Client: Which surface of the target does this antibody Fv cover? The target is an ArsR-type helix-turn-helix protein from Bacillus.

Target sequence: MTNVFYMELNDLNHELERSAEILRVLAHPVRLQIVHQLVRKQTLNVTELQQILTLPQSTVSQHLHKMRNHKVLSHERKGTEVFYRVDDKQVKQALYVLMG

Starting Fv: VH: EVQLVQSGAEVKKPGESLKISCKGSGYSISRYTTGWVRQMPGEGLEWLGIIRPVLGYKKYSPSFQGQVTISVDKSINTAYLHWSSLKASDTAMYFCARDLENFFGEGSGGYTFSPWGQGTLVTVSS VL: EIQMTQSPSTLSASVGDRVTITCRASQSIRSYLAWYQQKPGKAPKLLIYKASSLQSGVPSRFSASGSGTEFTLTISGLQPDDFATYYCQQYFIPPLAFGQGTKVEIK

The predicted pose of the binder on its target:
């Protein structure tokens, strides 16, 4: 009884920590725009995002770096280019709730 | 049934203002991008611009920036195209169209349009 | 801005013919290209989205392919209902752009 209750609390705490991390990373207008574009167009590189959003490359790169480090985005190298995508269902659902 | 119904044909003089409408039915205009397209007599299709009502995001074609205003009244599910001062060169057919998918649709990638309104003919002559 | 060029501008064909319309982009648009049909006095109708996906209700004699900068629309077994003007549209990077159109006429 006690051990099962303690395990359930630990699992809930991990879920809350990840959910809070996702929300902190999404709490920026540029990062919300980047995630939205990636949901619509599946994969994009820095140059494509820069053109679509009309933002400096350094600005886009900084936000991509942050989102990648927190595993909000995943990436794939194709030749000399790095392409980003959103695979995490929680991230997509959060965007839908906030902007739907 | 998802439909866009546009306001009727207009005959105007240069310098007059005009606002034409595009009423959506069977869906919420707030959840979709609406685009406006011009077709001059005997010519092809030209994008005027798009609007996303939720964030008020608008993007105009460079050729039309500052010449027209796109807007939405969400309370009556209607998009508008507005000229403050018409020119004879504004004589054309004007279409509105809805994005095929809502903002989060992953199928098309956004900005493909179905359905379309029936068109509004605007004639500007002295 | 991305320029879209269609060829040919006008195409004469007979019922039953196989016709092909080409659309070229000034830079890669990956697969973000749509095809529309417009008949005189009517609104455009979406035929194809994402380069090759057939829109619901569009006859299977319509097909499309391409990626990057070169795209094709094919009508296999042309019907009287298919005499119209066809437009491609890129939607990868704003501003959106149409090709100039291809008119398909009776030979």
């Amino acid at each position: 009884m006690t051990n099962v209750f303690y395990m359930e609390l630990n699992d809930l705490n991990h879920e809350l920590e990840r959910s809070a991390e996702i929300l902190r990373v999404l709490a920026h207008p540029v990062r919300l725009q980047i995630v939205h574009q990636l949901v619509r167009k599946q994969t994009l590189n820095v140059t494509e995002l820069q053109q679509i959003l009309t933002l400096p490359q350094s600005t886009v790169s900084q936000h991509l770096h942050k989102m990648r480090n927190h595993k909000v985005l995943s990436h794939e190298r194709k030749g000399t280019e790095v392409f980003y995508r959103v695979d995490d269902k929680q991230v997509k659902q959060a965007l839908y709730v906030l902007m739907g | 049934e998802v439909q866009l119904v546009q306001s009727g044909a207009e005959v105007k003089k240069p310098g007059e203002s005009l606002k034409i409408s595009c009423k959506g039915s069977g869906y919420s205009i707030s959840r979709y991008t609406t685009g406006w397209v011009r077709q001059m007599p005997g010519e092809g299709l030209e994008w005027l611009g798009i609007i996303r009502p939720v964030l008020g995001y608008k993007k105009y074609s460079p050729s039309f920036q500052g010449q027209v205003t796109i807007s939405v009244d969400k309370s009556i599910n209607t998009a508008y195209l507005h000229w403050s001062s018409l020119k004879a060169s504004d004589t054309a057919m004007y279409f509105c169209a809805r994005d095929l998918e809502n903002f989060f649709g992953e199928g098309s990638g956004g900005y493909t349009f179905s359905p379309w309104g029936q068109g509004t003919l605007v004639t500007v002559s002295s | 801005e991305i320029q879209m060029t269609q060829s040919p501008s006008t195409l004469s064909a007979s019922v039953g013919d196989r016709v092909t319309i080409t659309c070229r982009a000034s830079q890669s648009i990956r697969s973000y290209l749509a095809w529309y049909q417009q008949k005189p006095g009517k609104a455009p109708k979406l035929l194809i989205y994402k380069a090759s996906s057939l829109q619901s209700g569009v006859p299977s004699r319509f097909s499309a392919s391409g990626s990057g900068t070169e795209f094709t629309l094919t009508i296999s077994g042309l019907q009287p209902d298919d005499f119209a003007t066809y437009y491609c549209q890129q939607y990868f990077i704003p501003p959106l752009a149409f090709g100039q159109g291809t008119k398909v006429e009776i030979k």

Consultant: A mostly helical face, where the target's Arg40 and Lys41 lie between a hydrophobic patch around Leu95, Tyr96 and Met99 and a stretch from Thr43 to Ile52. VH covers the patch and VL the stretch. Numbering is sequential along each chain, and residues without VH or VL belong to the target. All structures and outcomes here are computed predictions, untested by experiment.

Client: Is VL Tyr32Ile with VL Pro94Leu an improvement on the start?

Consultant: No, it is predicted to be a large step backward. VL Tyr32 lies against Lys41 and hydrogen-bonds to its backbone, while VL Pro94 rests on Ile52. The variant has no reliable pose, so either the lost ring or an altered loop could be responsible.

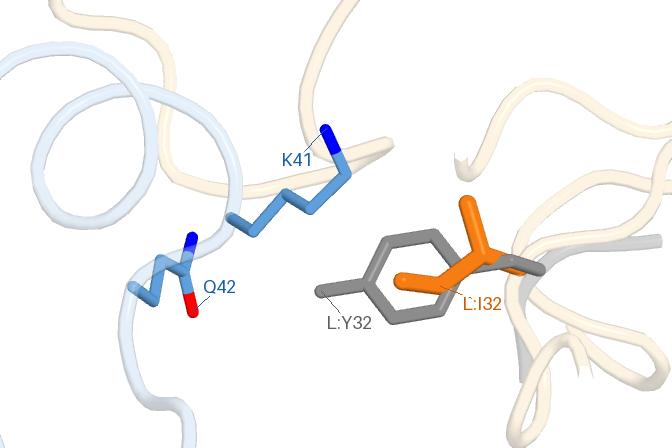
VL Tyr32Ile near Lys41 and Gln42, with the old side chain gray, the new one orange and target residues blue. Only one of the repeated predictions is pictured each time, with dashes for its possible hydrogen bonds; only those that persist from model to model count as bonds in the text.

Client: Is VH Phe104Val with VH Gly109Asp a downgrade?

Consultant: Yes, a predicted downgrade. VH Phe104 spans His36, Leu95, Tyr96, Met99 and Gly100, whereas valine reaches only Tyr96. The backbone hydrogen bond from VH Gly109 to Lys41 disappears, as do others along CDR-H3. The loop may need glycine's flexibility, but the two effects are entangled.

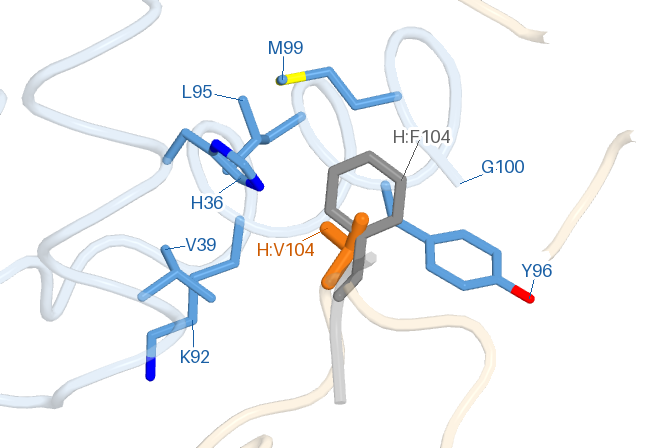
VH Phe104Val beside His36, Leu95, Tyr96 and Met99.

Client: Do VL Tyr91Arg and VL Phe92Tyr push affinity up or down?

Consultant: Far down, by prediction, with no dependable pose. VL Tyr91 grazes Lys41, and VL Phe92 nestles against Lys41, Leu44 and Glu48. Arginine may be repelled by the lysine, though the added hydroxyl could also fit poorly.

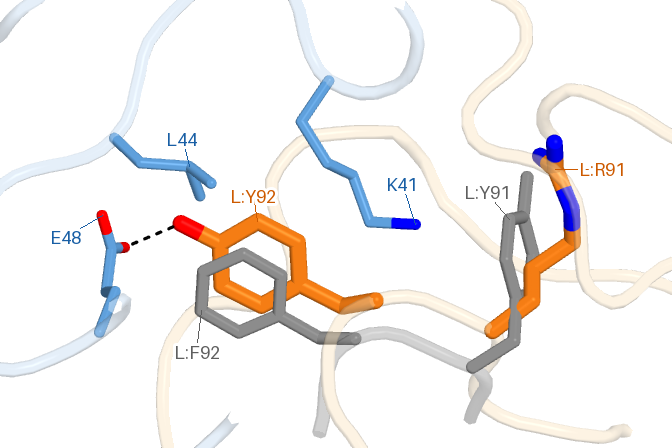
VL Tyr91Arg and VL Phe92Tyr near Lys41, Leu44 and Glu48.

Client: Frankly, is VL Tyr32Arg bad news?

Consultant: Yes, predicted binding suffers badly, and the model cannot place the Fv with confidence. The ring against Lys41 gives way to a flexible positive side chain. Since the isoleucine variant also loses, I infer that an aromatic face suits the lysine's hydrocarbon stem.

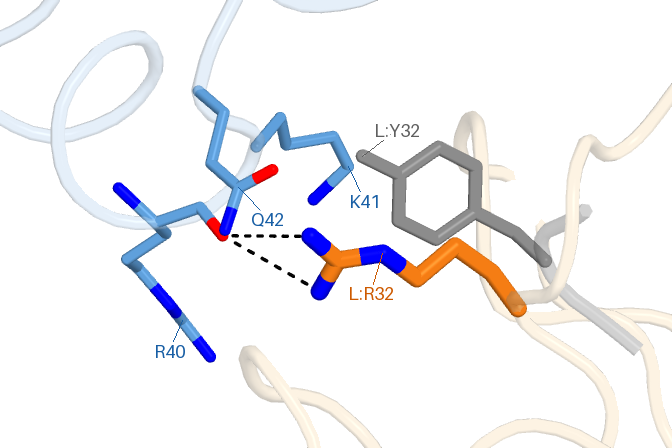
VL Tyr32Arg beside Arg40, Lys41 and Gln42.

Client: Does VH Asp99Asn hurt binding?

Consultant: Yes, it is expected to hurt. Aspartate forms a salt bridge with Arg40, which the similarly sized but neutral asparagine only brushes. The bridge from VH Glu106 to Lys92 goes too. This lone mutation suggests that the negative charge matters.

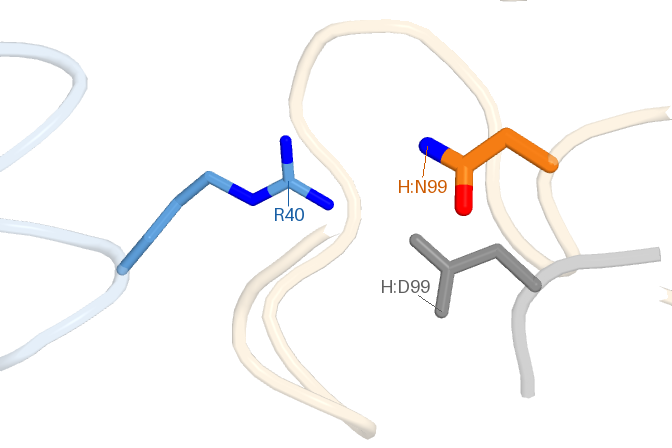
VH Asp99Asn beside Arg40.

Client: What is your verdict on VH Asn102Val with VH Phe104Glu?

Consultant: Unfavourable: modelled binding goes down. VH position 102 hardly meets Arg40 either way. Glutamate at VH 104 keeps only Tyr96 of the phenylalanine's partners, and a charge on that hydrophobic patch is the likelier culprit.

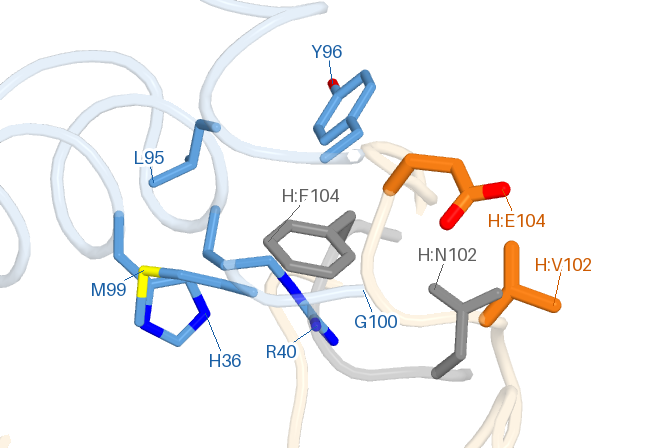
VH Asn102Val and VH Phe104Glu near Arg40, Leu95, Tyr96 and Met99.

Client: Does VH Leu55Asn with VL Gln27Asp improve on the current lead?

Consultant: No, the prediction is a step backward. VH 55 skims Met99 before and after, and VL 27 loses a faint touch on Gln51. Such marginal contacts do not explain the drop.

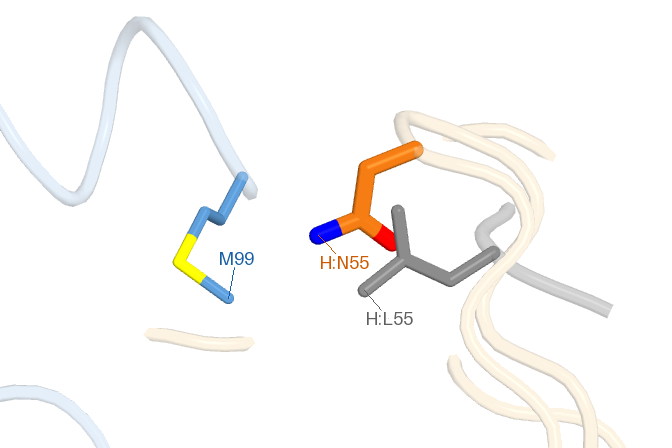
VH Leu55Asn near Met99.

Client: Should VH Tyr111Asp be considered a downgrade?

Consultant: No, a predicted upgrade, and it becomes the current lead. The tyrosine scarcely reaches Lys41, but aspartate forms salt bridges with both Arg40 and Lys41. VL Tyr91 gains a backbone hydrogen bond to Lys41, while VH Gly105 and VH Gly109 lose theirs to the basic pair. Matching the charge apparently outweighs those losses.

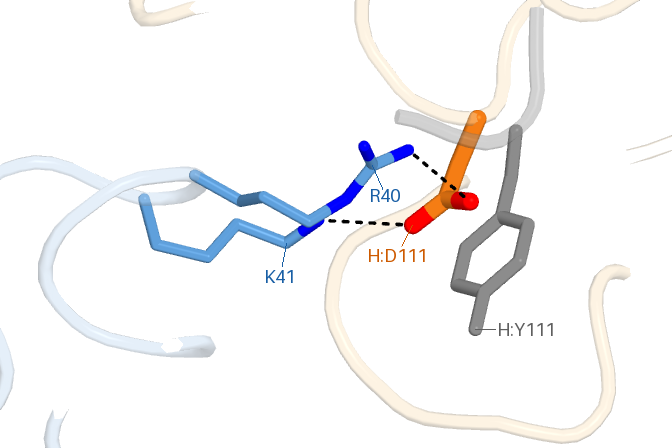
VH Tyr111Asp beside Arg40 and Lys41.

Client: Which way do VH Asp111Tyr and VL Ile93Val move affinity?

Consultant: Down, in the prediction. Restoring tyrosine removes both new salt bridges, while valine touches Gln51 just as isoleucine does. The lost charge probably explains it, mirroring the previous step.

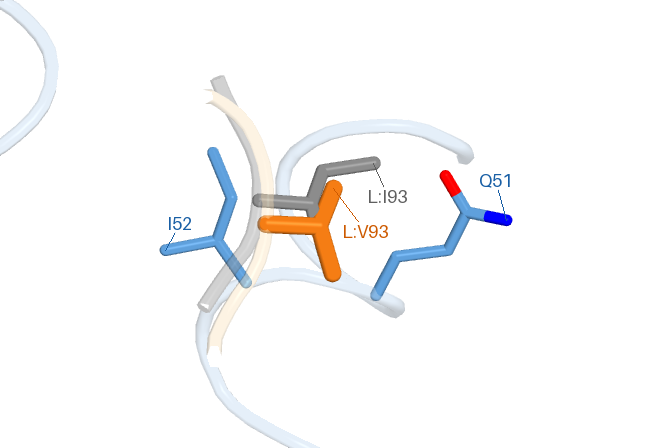
VL Ile93Val near Gln51 and Ile52.

Client: Is VH Phe104Val with VL Tyr32Phe bad news?

Consultant: No, good news: predicted binding rises, and both are carried forward. Valine now covers Leu95, Tyr96, Met99 and Gly100, and the neighbouring VH Phe103 gains Met99. VL Phe32 stays against Lys41 without the hydrogen bond, so the ring seems more important than the hydroxyl. Neither mutation can take sole credit, but the same valine loses earlier alongside VH Gly109Asp, so context matters.

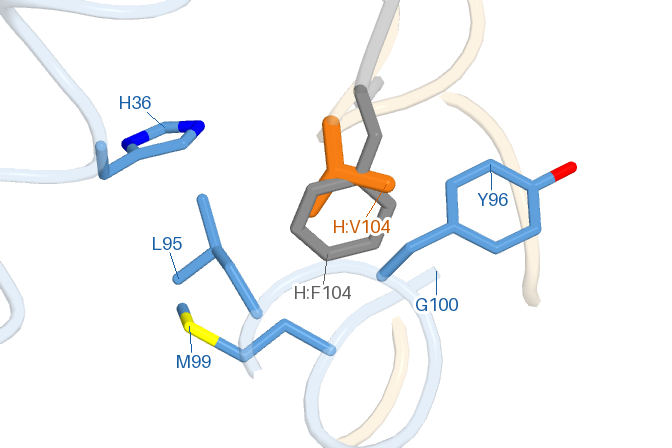
VH Phe104Val beside Leu95, Tyr96, Met99 and Gly100.

Client: Do VL Arg30His and VL Ile93Leu hurt?

Consultant: Yes, they weaken modelled binding. VL Arg30 hydrogen-bonds to Thr43 and pairs with Glu48, and the shorter, largely neutral histidine does neither. Leucine extends its neighbourhood from Gln51 to Glu48 and Ile52, which apparently cannot compensate and may carry its own cost.

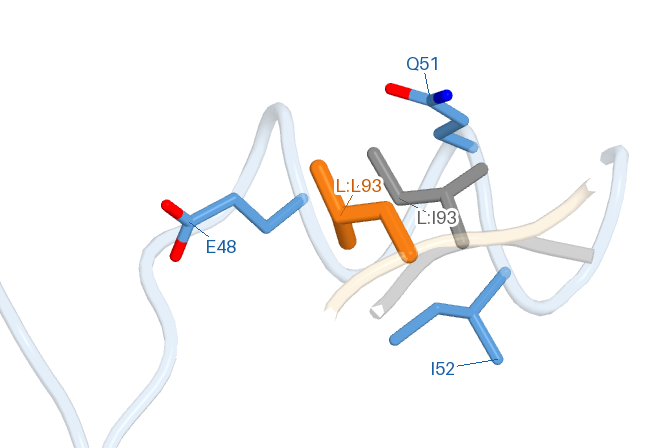
VL Ile93Leu near Glu48, Gln51 and Ile52.

Client: How would you judge VH Arg31Leu with VH Asp99Val?

Consultant: Very unfavourable: predicted binding falls steeply, and the pose becomes uncertain. In the current lead VH Arg31 only skims Gly100, whereas VH Asp99 bridges to Arg40. Given the asparagine result, I mainly suspect the missing acid.

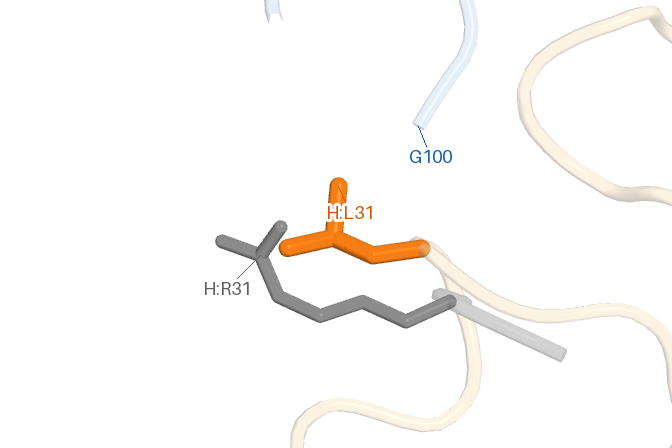
VH Arg31Leu near Gly100.

Client: Is VH Glu106Leu with VL Phe32Tyr an improvement?

Consultant: No, a large predicted setback. VH Glu106 lies against Val39, forms a salt bridge with Lys92 and makes a backbone hydrogen bond with Gln42. Leucine keeps only a glancing touch on Val39. The tyrosine regains its bond to Lys41 and serves in earlier leads, so losing glutamate is the probable cause.

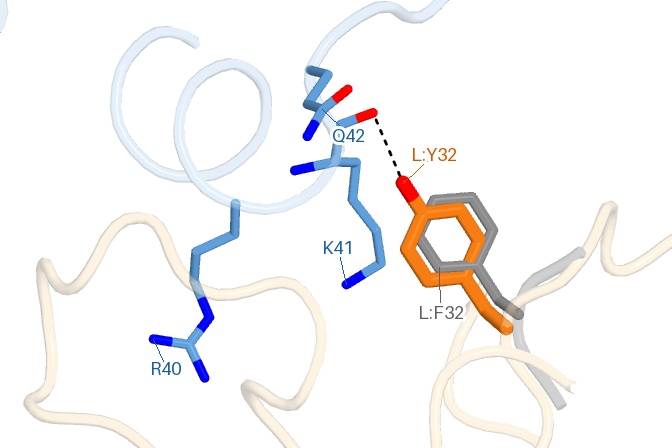
VL Phe32Tyr beside Arg40, Lys41 and Gln42.

Client: Would you call VH Leu55Phe with VH Gly107Leu a downgrade?

Consultant: No, it is computed to be an upgrade, and both join the current lead. VH Leu55 has no lasting contact, but the larger phenylalanine reaches Leu32, His36 and Met99. VH Phe103 trades His36 and a backbone bond to Arg40 for Leu95 and Tyr96. Wider hydrophobic coverage is a plausible reason, although VH Leu107, which stays off the target, may help by shaping the loop.

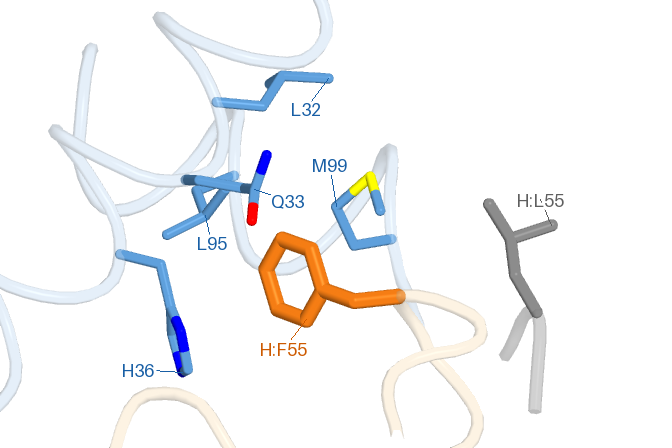
VH Leu55Phe near Leu32, His36 and Met99, with the old binder laid onto the new pose.

Client: Do VH Val104Phe and VL Pro94Asp send affinity up or down?

Consultant: Sharply down, the model says. Phenylalanine keeps Leu95 and Tyr96 and adds Val39, but VH Arg31 and VH Phe103 lose their packing against Tyr96. Aspartate abandons the proline's contact with Ile52. Both crowding on the patch and a charge replacing a rigid, nonpolar residue could contribute.

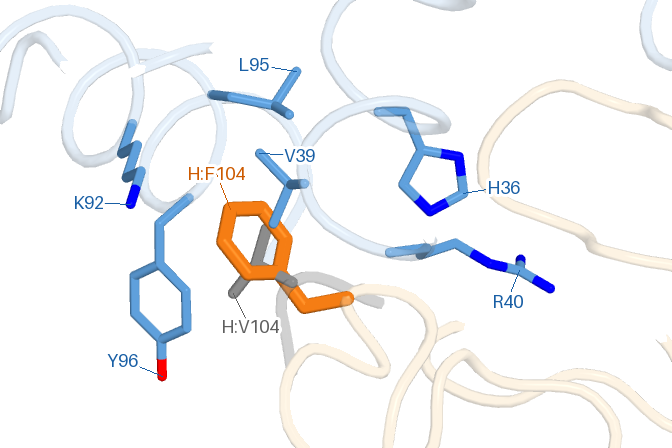
VH Val104Phe beside Val39, Leu95 and Tyr96.

Client: Honestly, are VH Asp99Glu and VL Phe92Ala bad news?

Consultant: Yes, expected binding suffers heavily. Glutamate preserves the bridge to Arg40, but alanine gives up the packing on Lys41, Leu44 and Glu48, leaving a backbone hydrogen bond to Lys41. The missing ring looks most costly, though the longer acid may also disturb CDR-H3, which loses its hydrogen bond to His36.

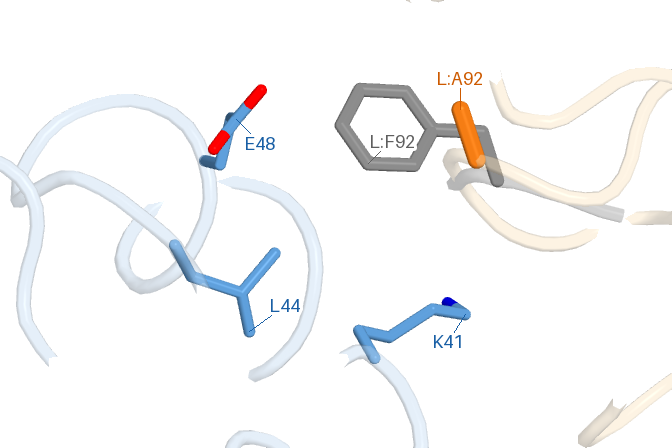
VL Phe92Ala near Lys41, Leu44 and Glu48.

Client: Does VH Leu107Gly with VL Ile93Leu hurt binding?

Consultant: Yes, it hurts in the prediction. Neither residue at VH 107 holds the target, yet VH Phe55 loses His36 and VH Phe103 loses Tyr96, hinting at an indirect role for the leucine. VL Leu93 swaps Gln51 for Glu48 and Ile52. It appears in both of its steps with a loss, so it is also suspect.

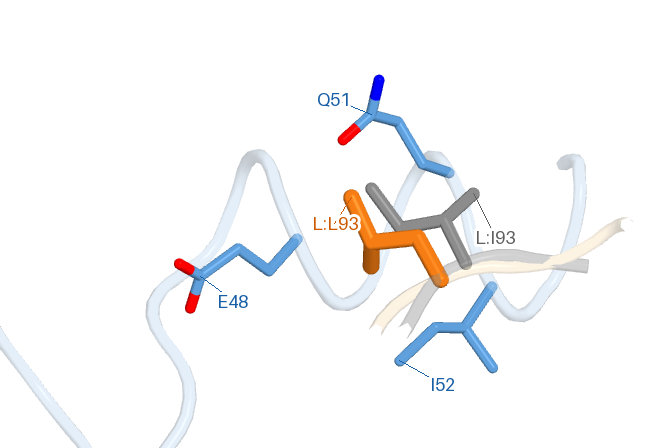
VL Ile93Leu beside Glu48, Gln51 and Ile52.

Client: Which design is best overall?

Consultant: The one carrying VH Leu55Phe, VH Phe104Val, VH Gly107Leu, VH Tyr111Asp and VL Tyr32Phe. It is predicted to bind far better than the start, with a confidently modelled interface.

Final Fv: VH: EVQLVQSGAEVKKPGESLKISCKGSGYSISRYTTGWVRQMPGEGLEWLGIIRPVFGYKKYSPSFQGQVTISVDKSINTAYLHWSSLKASDTAMYFCARDLENFVGELSGGDTFSPWGQGTLVTVSS VL: EIQMTQSPSTLSASVGDRVTITCRASQSIRSFLAWYQQKPGKAPKLLIYKASSLQSGVPSRFSASGSGTEFTLTISGLQPDDFATYYCQQYFIPPLAFGQGTKVEIK

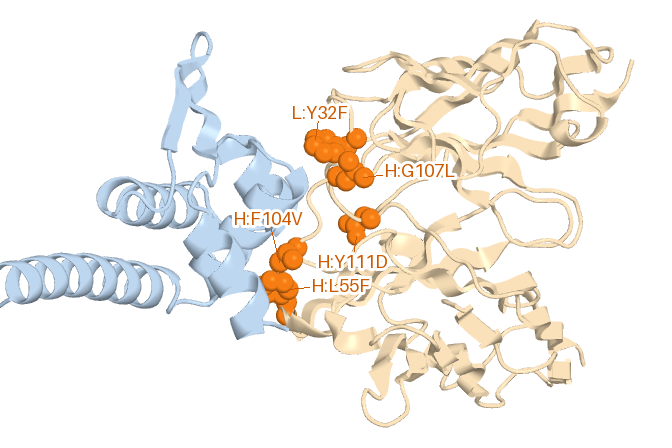
The whole final complex, with the target pale blue, the binder pale orange and side chains that differ from the start as orange spheres.

Client: So what does this target want from a binder?

Consultant: The predictions favor acids facing its basic residues: VH Asp99 for Arg40 and VH Glu106 for Lys92. VH Asp111 helps near Arg40 and Lys41, although its salt bridges come and go and are absent from the final model. The acidic Glu48 is matched by VL Arg30, which also holds Thr43.

They favor aromatic rings at VL 32 and VL 92 around Lys41, with VL Ile93 and VL Pro94 against Gln51 and Ile52. The surface formed by Leu32, His36, Leu95, Tyr96 and Met99 suits hydrophobic side chains that share the space, here VH Phe55, VH Phe103 and the smaller VH Val104, with VH Arg31 bonding to Tyr96.

They disfavor neutralising those acids, putting positive charge beside Lys41, removing the rings around it, or placing acids against the hydrophobic patch or Ile52. Many of these preferences rest on paired mutations, so the firmest are those isolated at VH 99, VH 111 and VL 32.